# Tuning a minibinder against ribosome-binding factor A

The starting design is a 66-residue minibinder that lays two helices against bacterial ribosome-binding factor A. All structures and binding effects described here are computed, not measured.

Target sequence: MRQRQERLSALIREEISEILLRRVKDPRISSFLVITEVKMSKDLRYAHIYVSVYGSEEEKKQTMQGLESAKGFIRSELGKDLRIRFVPEIFFELDDSLEKGDRILRKLKELGLEDEQDSE

Starting binder: SKEEIKEEIREEIEKLEPILKNVYRLKERMIALNGSLSPEQRRKIKEAIDKVKERIRQLREALAAL

The predicted pose of the binder on its target:
Amino acid sequence: MRQRQERLSALIREEISEILLRRVKDPRISSFLVITEVKMSKDLRYAHIYVSVYGSEEEKKQTMQGLESAKGFIRSELGKDLRIRFVPEIFFELDDSLEKGDRILRKLKELGLEDEQDSE
Amino acid sequence: SKEEIKEEIREEIEKLEPILKNVYRLKERMIALNGSLSPEQRRKIKEAIDKVKERIRQLREALAAL
């Protein structure tokens, strides 16, 4: 059900954010990580957790490695906190929206589309 | 091709808006955990907020210019 997926996605987003801040001590994981989206499968068995990391490319790489290493612990804590019958398997994905936005803007400047359109 | 670029910009703005919301949520969680933000946390949070806001503003301006 769409409404159930949305509610569970919101709960998972909030709960994993708390788990990462308070309970995960892996030094590879940046404290300036935000969860941007949780996409649940229709059967609620899988949760794709999109994260944005403010930092260098190395910091992003280290964060994703730390998240992968801590994934089982995080899933276990999620199950305890939410007290749900079926704890979804979780997958962390890097959200590259800031980088994509920067690439779009650079492409527009290189092509001159913004200025050429105004100068008509 | 212009319409494809416009749609890409719209999609990117839609992805960035939740990022901004969740940076404010991170700020609130850090304050709840520690009682306040350290000077370093305050600086980094402000930098993140400002960067996302500026990126959204730039993309909106670029969209309007096309």
């Amino acid at each position: 059900m769409r409404q159930r997926q949305e509610r569970l996605s919101a709960l998972i987003r909030e709960e994993i954010s708390e788990i990462l801040l308070r309970r995960v001590k892996d030094p590879r994981i940046s404290s300036f990580l935000v969860i941007t989206e949780v996409k649940m499968s229709k059967d609620l068995r899988y949760a794709h957790i999109y994260v944005s990391v403010y930092g260098s490319e190395e910091e992003k790489k280290q964060t994703m490695q730390g998240l992968e290493s801590a994934k089982g612990f995080i899933r276990s804590e999620l199950g305890k906190d939410l007290r749900i019958r079926f704890v979804p398997e979780i997958f962390f994905e890097l959200d590259d929206s800031l980088e994509k936005g920067d690439r779009i803007l650079r492409k527009l400047k290189e092509l001159g589309l913004e200025d050429e359109q105004d100068s008509e | 091709s212009k319409e494809e670029i416009k749609e890409e910009i719209r999609e990117e703005i839609e992805k960035l808006e939740p990022i901004l919301k969740n940076v404010y949520r991170l700020k609130e969680r850090m304050i709840a955990l520690n009682g306040s933000l350290s000077p370093e946390q305050r600086r980094k949070i402000k930098e993140a907020i400002d960067k996302v806001k500026e990126r959204i503003r730039q993309l909106r301006e670029a969209l309007a210019a096309l």

The binder's first helix runs from the target helix bearing Ser97, Leu98 and Ile104, across the strand at Val34 and Thr36, to another helix, where target Glu14 and Glu18 form salt bridges with binder arginines. The second helix returns over target Phe32 and Tyr54 and continues toward Asp102 and Leu105.

Each round makes one change to the current lead, the best binder so far, and is judged against it.

## Round 1: Leu16Ser

Leu16Ser, in the first helix, is predicted to diminish binding. Leucine rests against target Ser97 and Leu98, whereas the serine variant cannot be placed reliably on the target. Losing nonpolar surface is a plausible cause, though there are no new contacts to inspect. The starting design remains the current lead.

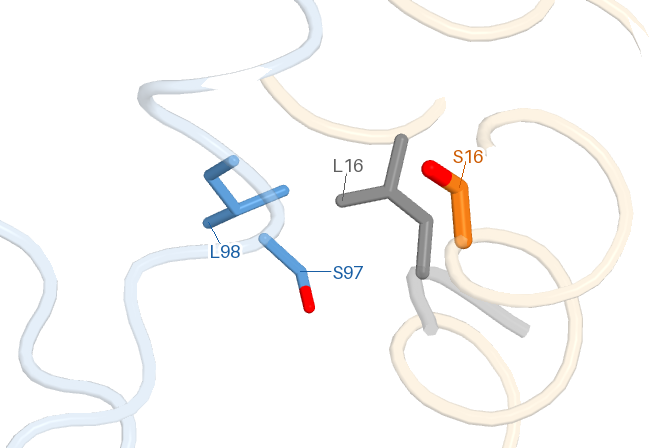
Leu16Ser beside target Ser97 and Leu98, with the old side chain gray, the new one orange and target residues blue. Each close-up shows one of several predicted models, with close polar atoms joined by dashes; the text follows the consensus of the predictions, so the two can differ.

## Round 2: Lys2Tyr

Lys2Tyr leaves predicted binding about the same and is not kept. At this end of the first helix, neither side chain holds a lasting contact with the target, so the aromatic ring apparently has little to work with.

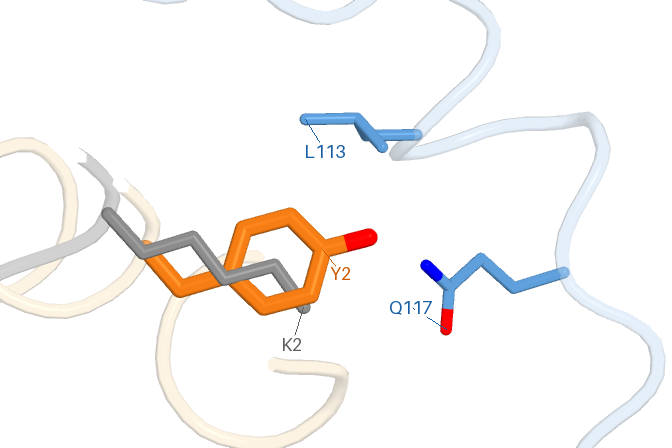
Lys2Tyr, shown with target Leu113 and Gln117.

## Round 3: Leu33Ile

The calculation is indifferent to Leu33Ile. Both isomers sit against target Leu21 and Arg22 late in the first helix, suggesting that this spot accepts either branching pattern. Contacts shift elsewhere, with binder Ile5 reaching target Leu108, for example, but bring no net benefit. Leucine stays.

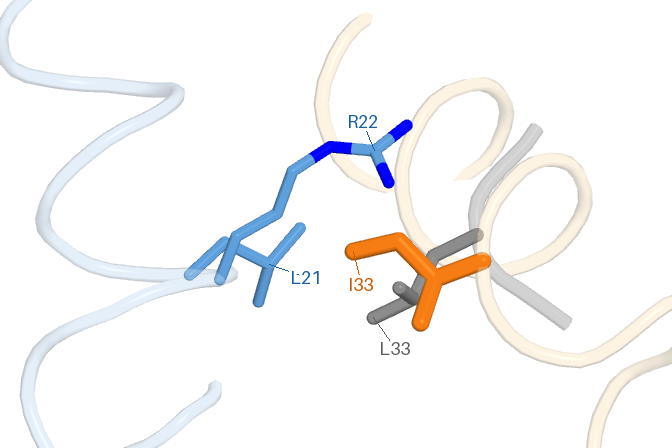
Leu33Ile beside target Leu21 and Arg22.

## Round 4: Ile45Ala

Ile45Ala, in the second helix, is predicted to boost binding greatly, and the variant becomes the current lead. Alanine touches target Phe32, as isoleucine does. Binder Val23 and Lys27 now meet that ring too, and binder Lys44 gains a hydrogen bond to the backbone of target Tyr54.

The smaller side chain may let the helices settle more closely around Phe32. Some contacts are lost in exchange, including the hydrogen bond from binder Glu12 to the backbone of target Gly101.

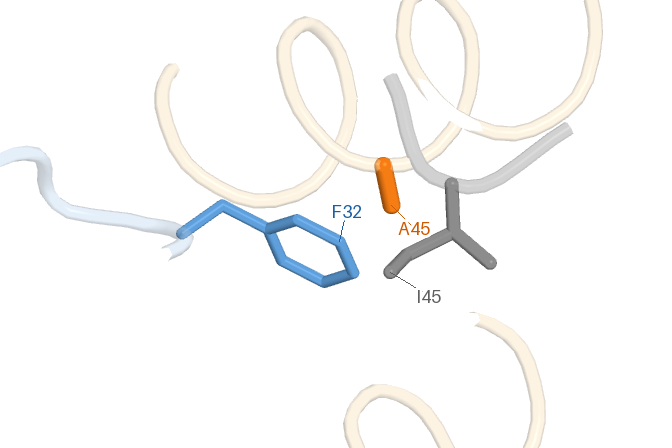
Ile45Ala beside target Phe32.

## Round 5: Ile19Glu

Ile19Glu outperforms the current lead in silico and is carried forward. Isoleucine, midway along the first helix, leans on target Thr36. Glutamate keeps that contact, reaches target Tyr54, and hydrogen-bonds to both Ser52 and Tyr54.

A carboxylate can accept hydrogen bonds from hydroxyl groups, which a hydrocarbon cannot. This seems to outweigh both the nearby negative charge of target Asp95 and the loss of binder Asn22's hydrogen bond to the backbone of target Ile35.

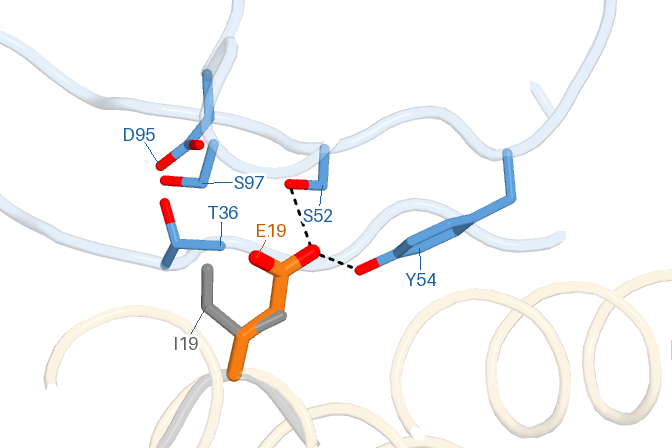
Ile19Glu among target Thr36, Ser52, Tyr54, Asp95 and Ser97.

## Round 6: Glu12Thr

The calculation favors Glu12Thr, so it joins the current lead. Glutamate at this first-helix position lies against target Lys100 and Ile104, while the shorter threonine only grazes them, along with Ser97 and Gly101.

The benefit may therefore be indirect. Binder Asn22 regains its bond to target Ile35, binder Arg25 forms a salt bridge with target Glu14, and binder Lys15 is no longer close to the like charge of target Lys100.

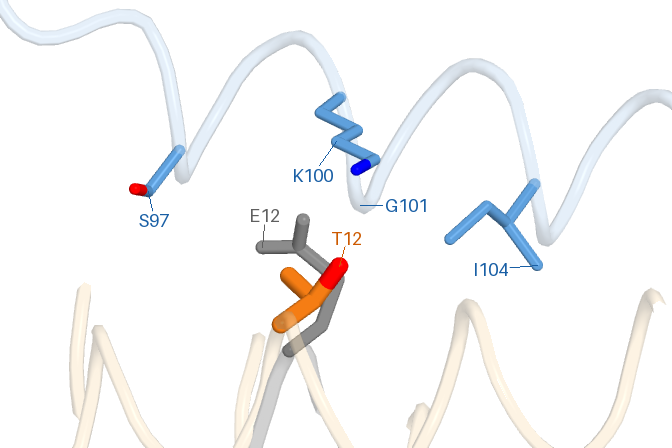
Glu12Thr facing target Ser97, Lys100, Gly101 and Ile104.

## Round 7: Lys51Leu

With Lys51Leu, the design is about as likely to bind as before, by the model. Lysine skims target Gly55 and Leu98 from the second helix, and leucine makes fuller contact with Leu98. The nonpolar pairing is chemically sensible but gives no clear advantage, so it is left out.

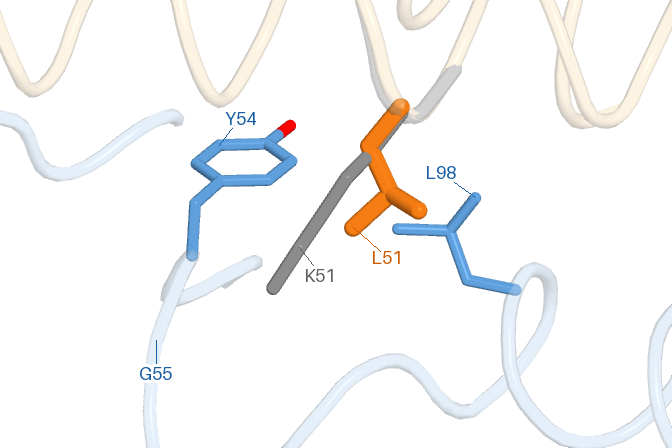
Lys51Leu near target Tyr54, Gly55 and Leu98.

## Round 8: Asn22Gln

Asn22Gln performs on a par with the current lead in silico. Asparagine hydrogen-bonds to the backbone of target Ile35, whereas glutamine, one methylene longer, merely brushes Arg13, Val34 and Ile35. That bond thus appears dispensable, although asparagine is retained.

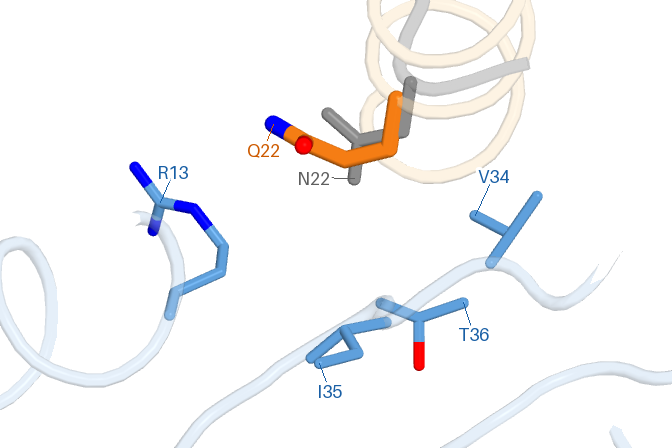
Asn22Gln beside target Arg13, Val34, Ile35 and Thr36.

## Round 9: Glu40Lys

Reversing a charge with Glu40Lys has no clear effect on predicted binding. Either residue, early in the second helix, makes only glancing contact with target Ser31. Neither forms a salt bridge to the target, which may be why the sign matters little. The current lead is unchanged.

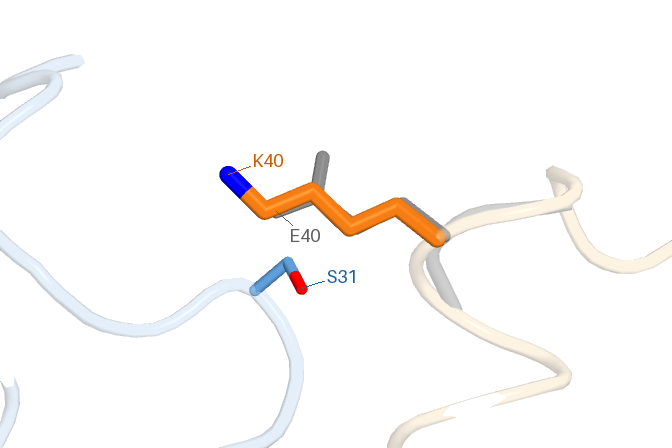
Glu40Lys near target Ser31.

## Round 10: Glu47Lys

Glu47Lys is neither favored nor disfavored by the calculation, and glutamate stays. Both side chains lie against target Tyr54 from the second helix. The contact probably relies on their hydrocarbon stems more than on their charged tips.

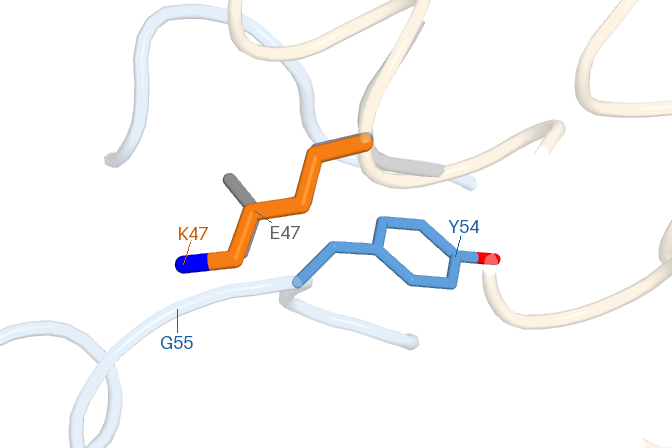
Glu47Lys beside target Tyr54 and Gly55.

## Round 11: Arg55Trp

Arg55Trp is predicted to destabilize the complex severely and is rejected. From the second helix, arginine fits against target Leu98, Gly101 and Asp102, hydrogen-bonding to the Leu98 backbone and forming a salt bridge with Asp102. Tryptophan touches the same residues plus Leu105, but makes neither polar interaction.

The cost could come from the lost polar bonding, from forcing a large, rigid ring against the target helix, or from both.

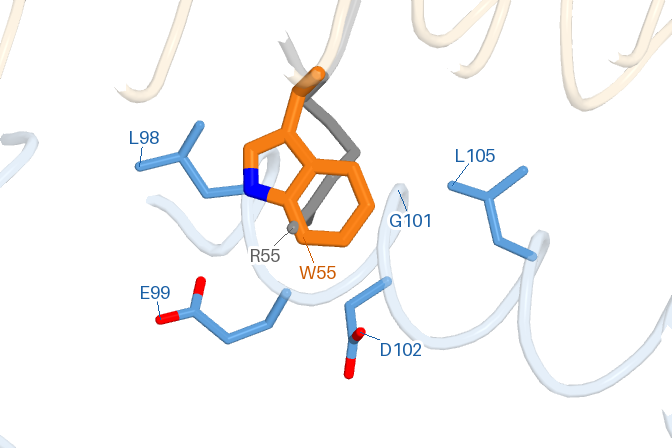
Arg55Trp against target Leu98, Glu99, Gly101, Asp102 and Leu105.

## Round 12: Ala45Ile

Ala45Ile restores the starting residue and roughly ties with the current lead in silico. Both residues touch target Phe32. With isoleucine, binder Val23 and Ala48 lose contact with that ring, while binder Asn22 and Arg29 gain contacts elsewhere.

The tie contrasts with the large effect in round 4. The binder now carries Glu19 and Thr12, so alanine's advantage may depend on the surrounding sequence, though the contacts do not settle why. Alanine is kept.

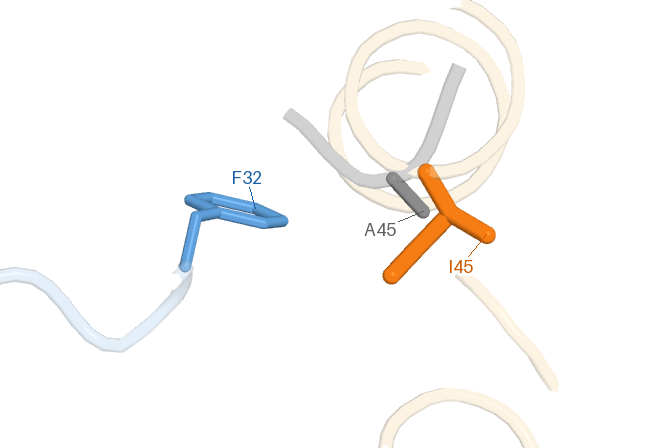
Ala45Ile beside target Phe32.

## Round 13: Arg55Glu

Arg55Glu makes little difference to predicted binding and is not adopted. Glutamate still meets target Leu98 and Gly101. It gives up arginine's salt bridge and sits near the like charge of target Asp102, yet is modelled with a hydrogen bond to that residue's backbone.

This refines the reading of round 11: losing the salt bridge cannot alone explain tryptophan's result. The tolerated residues are both flexible, polar and bonded to the target backbone, so those features are likelier to matter.

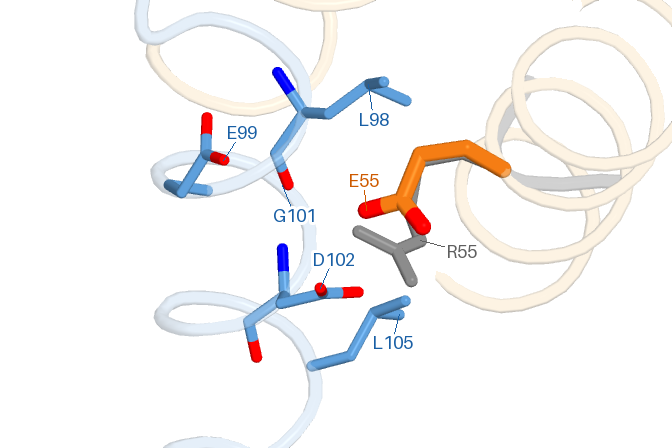
Arg55Glu against target Leu98, Glu99, Gly101, Asp102 and Leu105.

## Round 14: Glu47Trp

By the model, Glu47Trp leaves the design no more or less likely to bind. Tryptophan takes over glutamate's contact with target Tyr54. Nearby, binder Lys51 gains contact with target Leu98 while binder Val52 loses target Tyr54, and such shifts may cancel. Glutamate again remains.

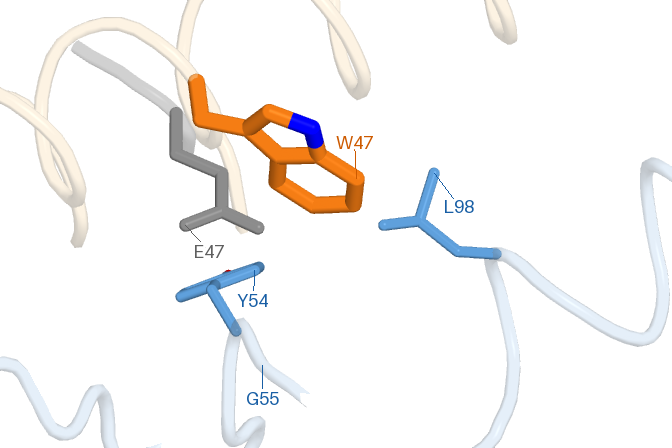
Glu47Trp near target Tyr54, Gly55 and Leu98.

## Round 15: Met30Ser

The predicted stability of the complex holds steady with Met30Ser. Methionine spans target Leu21 and Phe32 from the first helix, while serine scarcely reaches Leu21. New contacts from binder Lys27 to target Phe32 and binder Gln41 to target Ser31 may compensate. The current lead keeps methionine.

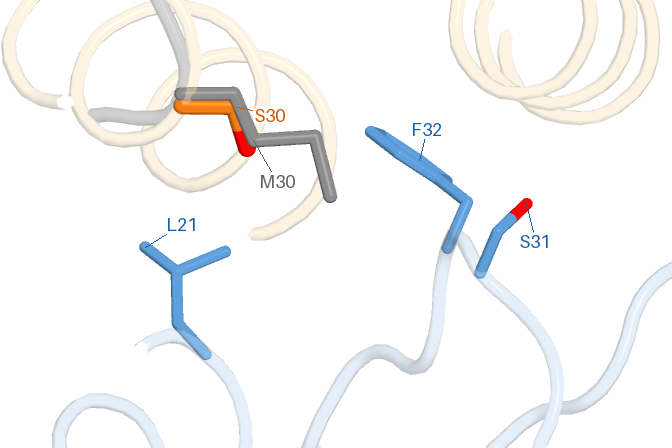
Met30Ser among target Leu21, Ser31 and Phe32.

## Round 16: Asn22Met

Asn22Met neither outperforms nor underperforms the current lead in silico. Methionine trades the hydrogen bond to target Ile35 for packing against target Arg13, Val34 and Thr36. The exchange appears roughly even, and the change is not carried forward.

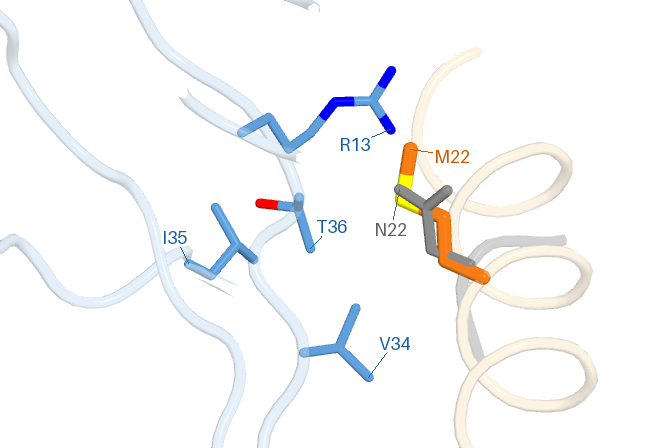
Asn22Met beside target Arg13, Val34, Ile35 and Thr36.

## The best design

The best design of the series carries Glu12Thr, Ile19Glu and Ile45Ala. It far outperforms the start in silico, and its interface is predicted with confidence.

Final binder: SKEEIKEEIRETIEKLEPELKNVYRLKERMIALNGSLSPEQRRKAKEAIDKVKERIRQLREALAAL

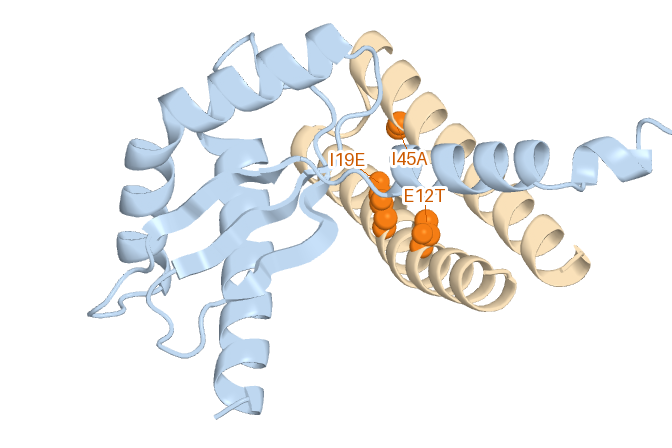
The final complex, with the target pale blue, the binder pale orange, and binder Thr12, Glu19 and Ala45 as orange spheres.

## What this target wants from a binder

The predictions favor nonpolar cover for two target patches. Binder Val23, Leu26, Ala45 and Ala48 gather around the patch formed by target Phe32, Val34 and Tyr54. Binder Ile9, Leu16, Val52 and Leu59 line the target helix from Ser97 to Leu105. Salt bridges flank these regions, including binder Arg25 and Arg29 to target Glu14 and Glu18. Most of these positions are not varied, so their roles rest on the modelled structure.

Among the binder positions tested, the calculation prefers a hydrogen-bond acceptor at 19, where glutamate reaches target Ser52 and Tyr54, and threonine over glutamate at 12. A small residue at 45 is strongly favored in the starting sequence, though that preference fades once Glu19 and Thr12 are present. Position 55 appears to suit a flexible polar side chain of either charge.

The changes to avoid, by these predictions, are shrinking Leu16 to a small polar residue and placing a bulky tryptophan at 55. Binder positions 2, 22, 30, 33, 40, 47 and 51 tolerate the substitutions tried without clear gain, so added nonpolar contact alone is no assurance of better predicted binding.